Client: The target is a DUF1462 domain-containing protein from Brochothrix: MKKNVDFFVYGATILCPSCVNMPSSKDTEEWLRAAIGRKFPDQLFSVTYIDIYSPPEDDIHLNMAHQIIEEDLFYPVVVVDNEILTEGQPRLKKVYRYMEDNGYTPVSRKKENVI

The starting nanobody, numbered sequentially along its chain, is: QVQLVESGGGLVQAGGSLRLSCAASRSTSPIFLMGWYRQAPGKQRELVADIDFVGDTEYADSVKGRFTIARDNAKNTAYLQMNSLKPEDTAVYYCNAALNPSLTNLLWGQGTQVTVSS

Consultant: Every structure and binding effect here is a computed prediction, and nothing has been measured.

Client: What does S102W in the binder do to the interaction?

Consultant: It is predicted to loosen it greatly. In CDR3, the backbone of S102 hydrogen-bonds to the target's R38, but with tryptophan there the nanobody has no reliable placement. The large ring may crowd a loop that needs to lie close to the target.

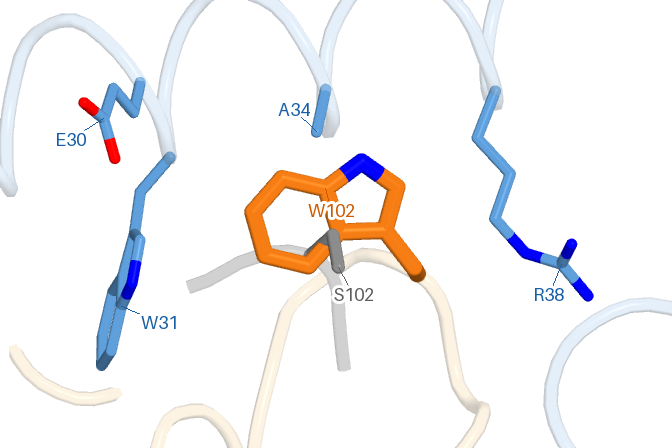
S102W near the target's E30, W31, A34 and R38, with the old side chain gray, the new one orange and target residues blue. The close-ups each come from a single predicted structure, whose polar contacts are dashed; the description keeps to bonds found in a majority of the models.

Client: Does P30K/D50Y/V54T/P101K improve binding?

Consultant: No, predicted binding is far worse, with no dependable binding arrangement. Originally, P30 in CDR1 rests against the target's N21, M22 and P23, V54 in CDR2 against W31 and Q89, and P101 in CDR3 against D27, E30 and W31. D50 has no consistent partner. Lysines in place of compact, rigid prolines could spoil the fit, but no single mutation can be blamed.

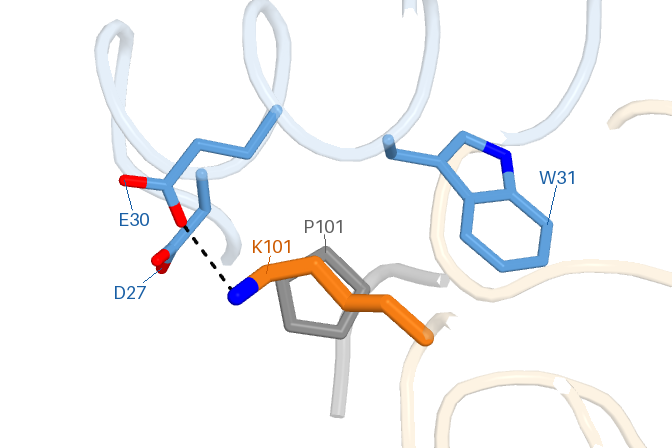
P101K beside the target's D27, E30 and W31.

Client: L99I: good idea or bad idea?

Consultant: Neither, as predicted binding holds steady. Both side chains at this CDR3 position stay off the target, and nearby contacts merely reshuffle: the target's W31 gains the binder's F32 and L103 but loses V54. The starting sequence remains the best design so far.

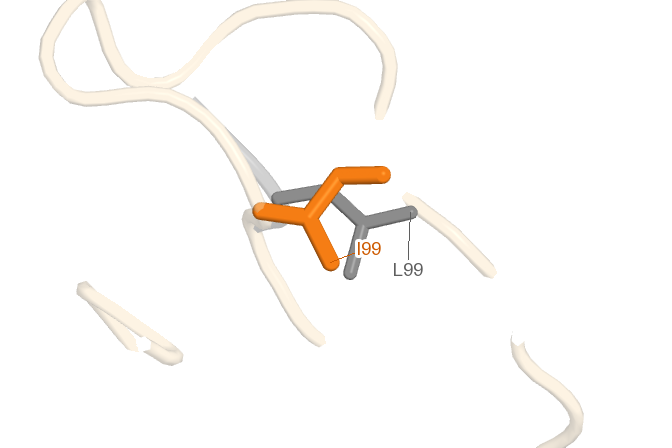
L99I, with no target residue near enough to be drawn.

Client: What does D56N do?

Consultant: Nothing notable in the prediction. D56 in CDR2 only grazes the target's R91, L92 and K93, and asparagine grazes W31 and L92. Despite the basic residues nearby, the negative charge seems to contribute little.

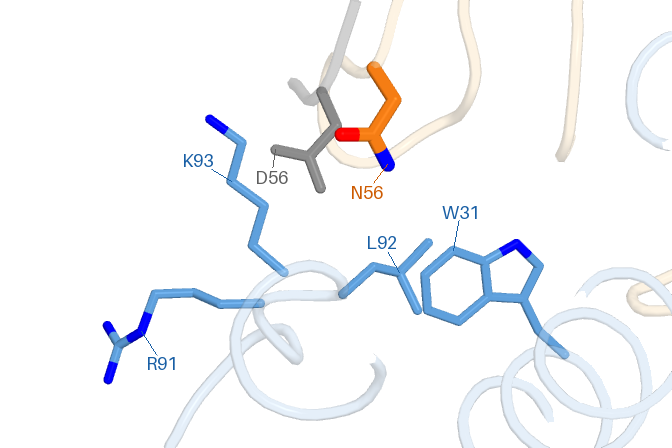
D56N with the target's W31, R91, L92 and K93.

Client: Does P101H improve binding?

Consultant: No, it is computed to be roughly neutral. Histidine keeps proline's contacts with the target's E30 and W31, trades D27 for A34, and adds a backbone hydrogen bond to R38. Meanwhile the binder's P30 slips off the target's N21 and M22, so gains and losses may cancel.

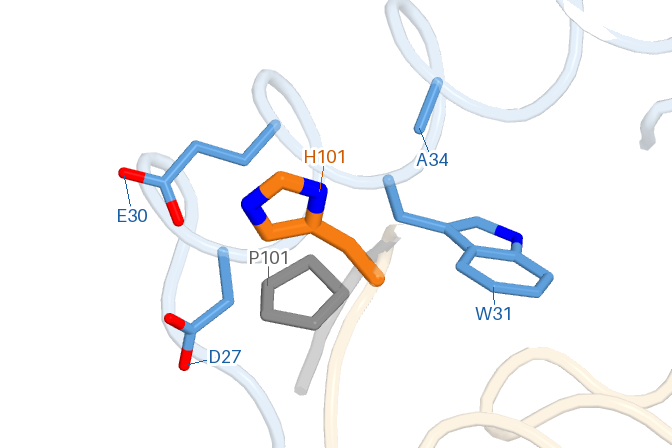
P101H alongside the target's D27, E30, W31 and A34.

Client: Is P30G/L33V/F53M/D56Q a good idea or a bad one?

Consultant: A bad one: predicted binding drops sharply, and no trustworthy complex emerges. The variant removes both the P30 ring and the aromatic ring of F53, which lies in CDR2 against the target's P23, W31 and Q89. L33 and D56 had little or no contact, so the lost rings are plausible causes, though neither is isolated here.

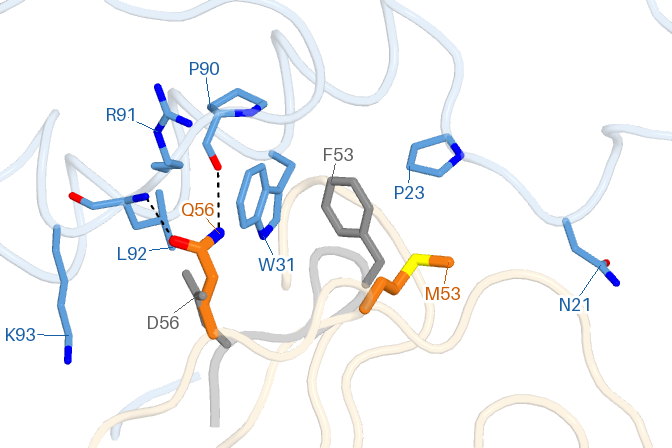
F53M and D56Q with the target's N21, P23, W31 and P90 through K93.

Client: What does L103Q do to the interaction?

Consultant: The modelled interaction holds. Leucine and glutamine at this CDR3 position both lean on the target's R38, which suggests that the contact accepts either a greasy or a polar side chain.

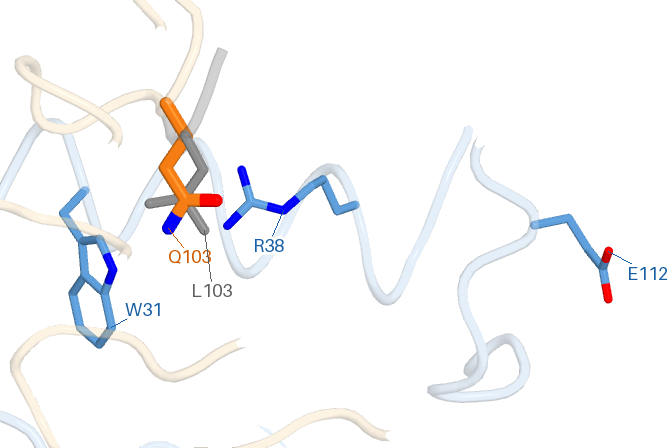
L103Q near the target's W31, R38 and E112.

Client: Does F53L improve binding?

Consultant: No, it makes predicted binding worse. Leucine still reaches the target's P23 but loses W31 and Q89, and the binder's framework residues A74 and N76 let go of the target's N21. Hydrophobicity alone seems insufficient, and a flat ring probably spans this site better.

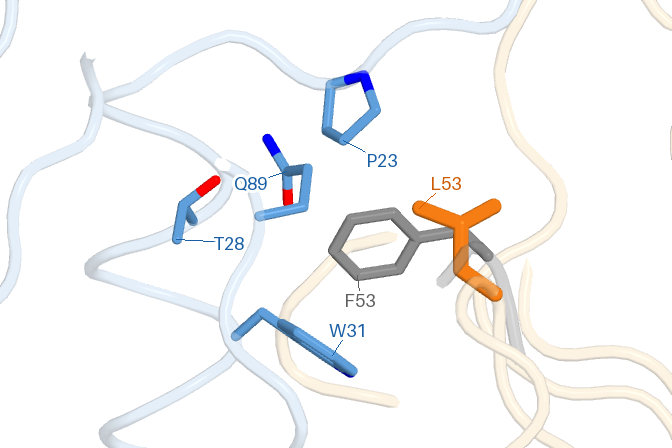
F53L with the target's P23, T28, W31 and Q89.

Client: P101N: good or bad for binding?

Consultant: Bad, with a drop in expected affinity. Of proline's target partners, D27, E30 and W31, asparagine keeps only W31. The binder's N73 also loses its backbone hydrogen bond to the target's N21. Since histidine is tolerated, covering this stretch of helix may matter more than proline's rigidity.

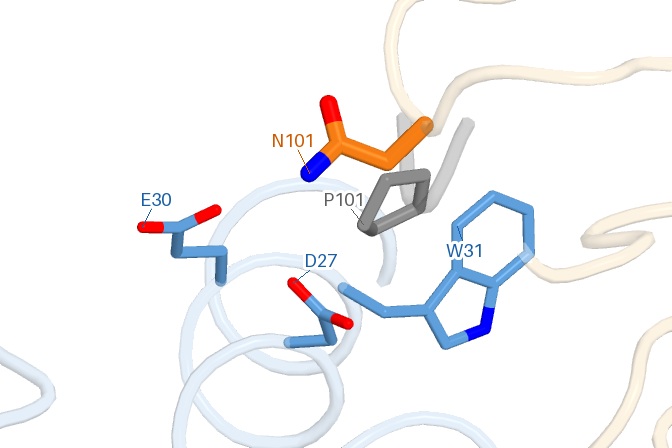
P101N beside the target's D27, E30 and W31.

Client: What does S29T/F53R/V54S/D56Q do?

Consultant: It is predicted to loosen the interaction severely, leaving the nanobody's placement uncertain. S29 and D56 were peripheral, but F53 and V54 both lay against the target's W31 and Q89. Making that nonpolar pair charged and polar is a likely cause, although the mutations' effects cannot be separated.

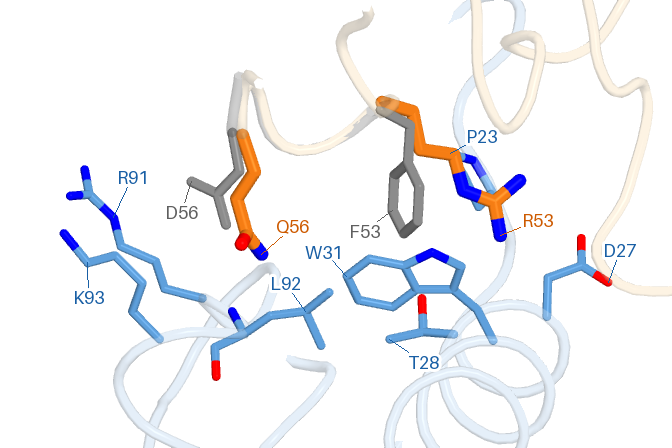
F53R and D56Q, laid onto the earlier design's pose, with the target's P23, D27, T28, W31, R91, L92 and K93.

Client: Does F53G improve binding?

Consultant: No, computed binding is far worse, without a credible docked structure. Glycine leaves no side chain to meet the target's P23, W31 and Q89, and it may also make CDR2 floppier. This mutation alone is enough, which points to position 53 as an anchor.

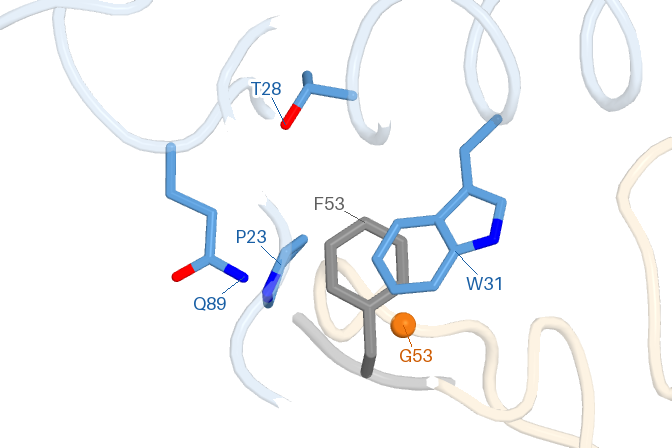
F53G with the target's P23, T28, W31 and Q89.

Client: Good idea or bad idea: P30A/F32I/S102Y/L103F?

Consultant: Bad idea, as predicted binding falls steeply and the way the proteins meet becomes unclear. The variant alters CDR1, where P30 and F32 flank the target's P23, and CDR3, where S102 and L103 meet the target's R38. Tyrosine at 102 echoes the tryptophan tried there, but any of these mutations could contribute. The starting sequence is still the best design so far.

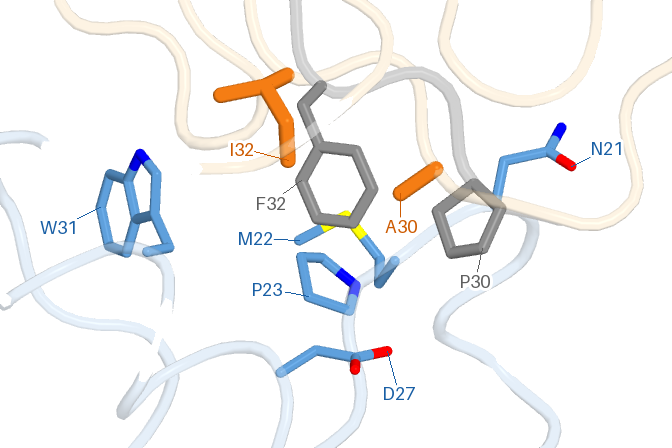
P30A and F32I with the target's N21, M22, P23, D27 and W31.

Client: What does F53H do to the interaction?

Consultant: It tightens it in the prediction. Histidine keeps a flat ring against the target's P23 and W31, and the simple contact with Q89 becomes a hydrogen bond. The binder's F32 also moves from the target's P23 and D27 to W31 and L92. An aromatic ring with polar nitrogens plausibly suits this partly polar site. F53H is carried forward in the new best design so far.

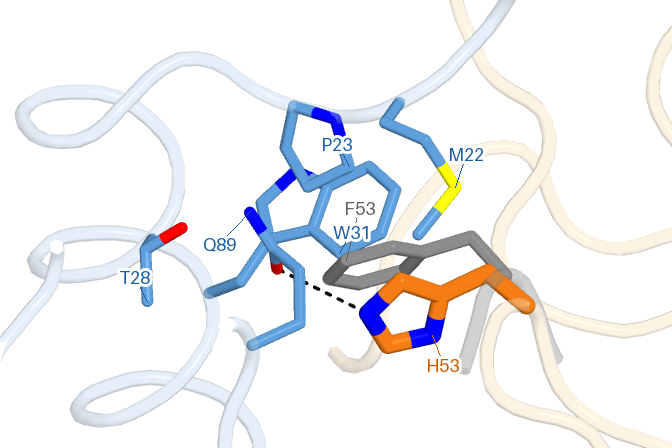
F53H with the target's M22, P23, T28, W31 and Q89.

Client: Does adding D52Q improve binding?

Consultant: No, the predicted effect is roughly neutral. With H53 in place, the neighboring D52 has no lasting contact, whereas the longer glutamine hydrogen-bonds to the target's W31 and touches L92. However, the nanobody shifts, and its T57 loses a backbone hydrogen bond to the target's K93. The new contacts apparently just replace old ones, and D52 stays.

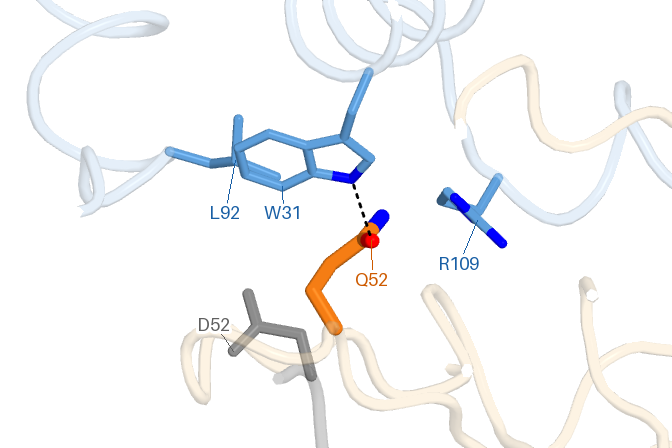
D52Q near the target's W31, L92 and R109.

Client: V54I: good idea or bad idea?

Consultant: Bad idea, because modelled binding drops. Valine now lies against the target's Q89 and R91, while isoleucine keeps Q89 and swaps R91 for W31. The nanobody repositions, separating its P30 from the target's W31 and its F32 from L92. The extra bulk may disturb the fit, even though the binder's E58 gains a salt bridge to the target's K39.

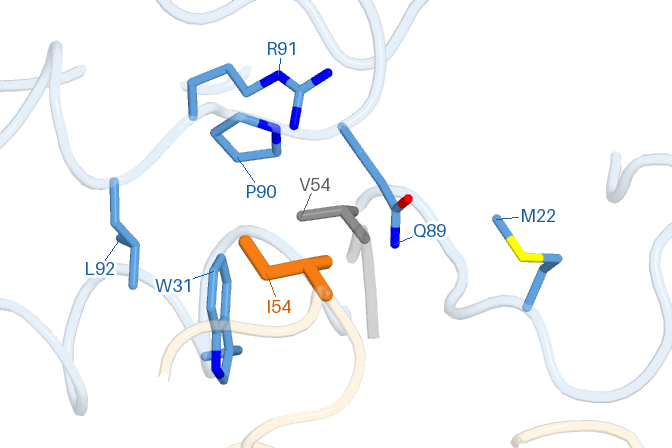
V54I with the target's M22, W31 and Q89 through L92.

Client: What does I31V/H53W/N96W/L103Y do?

Consultant: It tightens the predicted interaction, with a shift in pose. W53 gives up histidine's hydrogen bond to the target's Q89 but spreads across M22, P23, W31 and P90. Y103 keeps leucine's contact with the target's R38 and adds both packing and a hydrogen bond to W31. The binder's V31 and W96 have no consistent target partners. The broader aromatic coverage is a reasonable explanation, but no mutation can take the credit alone. All four are kept in the best design so far.

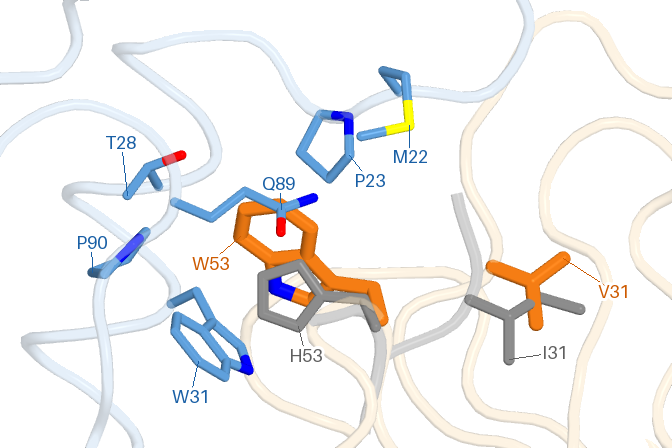
H53W and I31V with the target's M22, P23, T28, W31, Q89 and P90.

Client: Does S29G improve binding?

Consultant: Yes, predicted binding improves, and the mutation is kept. Serine and glycine at this CDR1 position both only brush the target's N21, so the local contacts don't explain it. Farther away, the binder's framework Y37 gains a hydrogen bond to the backbone of the target's I115. Glycine may let the loop settle differently, but that is conjecture.

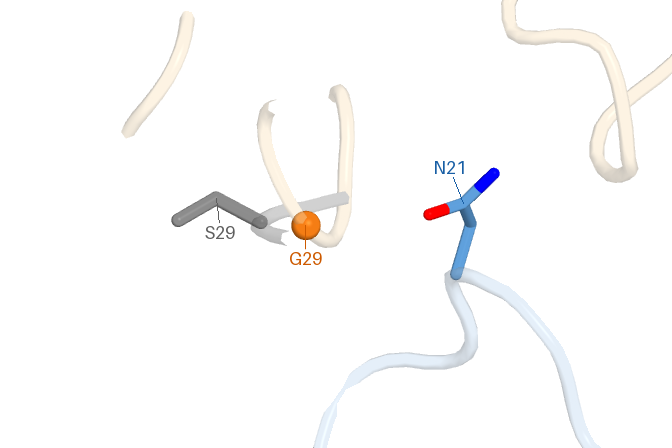
S29G beside the target's N21.

Client: Which design is best overall?

Consultant: The one carrying S29G/I31V/F53W/N96W/L103Y, which has a confidently modelled interface and is predicted to bind far better than the start: QVQLVESGGGLVQAGGSLRLSCAASRSTGPVFLMGWYRQAPGKQRELVADIDWVGDTEYADSVKGRFTIARDNAKNTAYLQMNSLKPEDTAVYYCWAALNPSYTNLLWGQGTQVTVSS

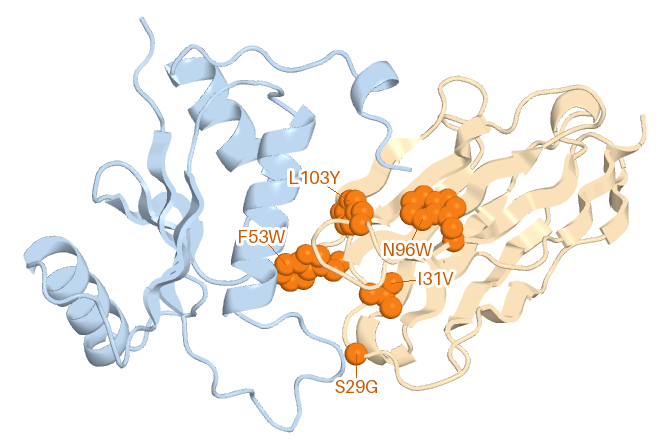
The final complex, with the target pale blue, the binder pale orange and side chains that differ from the start as orange spheres.

Client: What does this target want from a binder?

Consultant: The predictions favor surrounding the target's helical W31 and the loop from N21 to P23. Binder position 53 does best with an aromatic ring: histidine improves on phenylalanine, and tryptophan, in the final combination, reaches from the target's M22 across to Q89 and P90. Beside it, valine at 54 is preferred to isoleucine.

In CDR3, binder position 101 takes proline or histidine against the target's E30 and W31, and 102 is best left as a small serine. Position 103 tolerates glutamine, while the final tyrosine links the target's W31 and R38. In CDR1, glycine is favored at 29, and P30 and F32 flank the target's P23, though neither is ever changed alone. The binder's framework N73, A74 and N76 hold the target's N21.

The final model also engages the target's tail. The binder's Y37, W96, L106 and W108 gather around the target's I115, and the binder's E58 forms a salt bridge with the target's R109. These contacts are less tested, and chain ends are often mobile.

The predictions argue against leucine or glycine at binder position 53, isoleucine at 54, asparagine at 101 and tryptophan at 102. They also discourage combinations that strip away the rings at 30 or 53, or that put long, positively charged side chains beside the target's W31.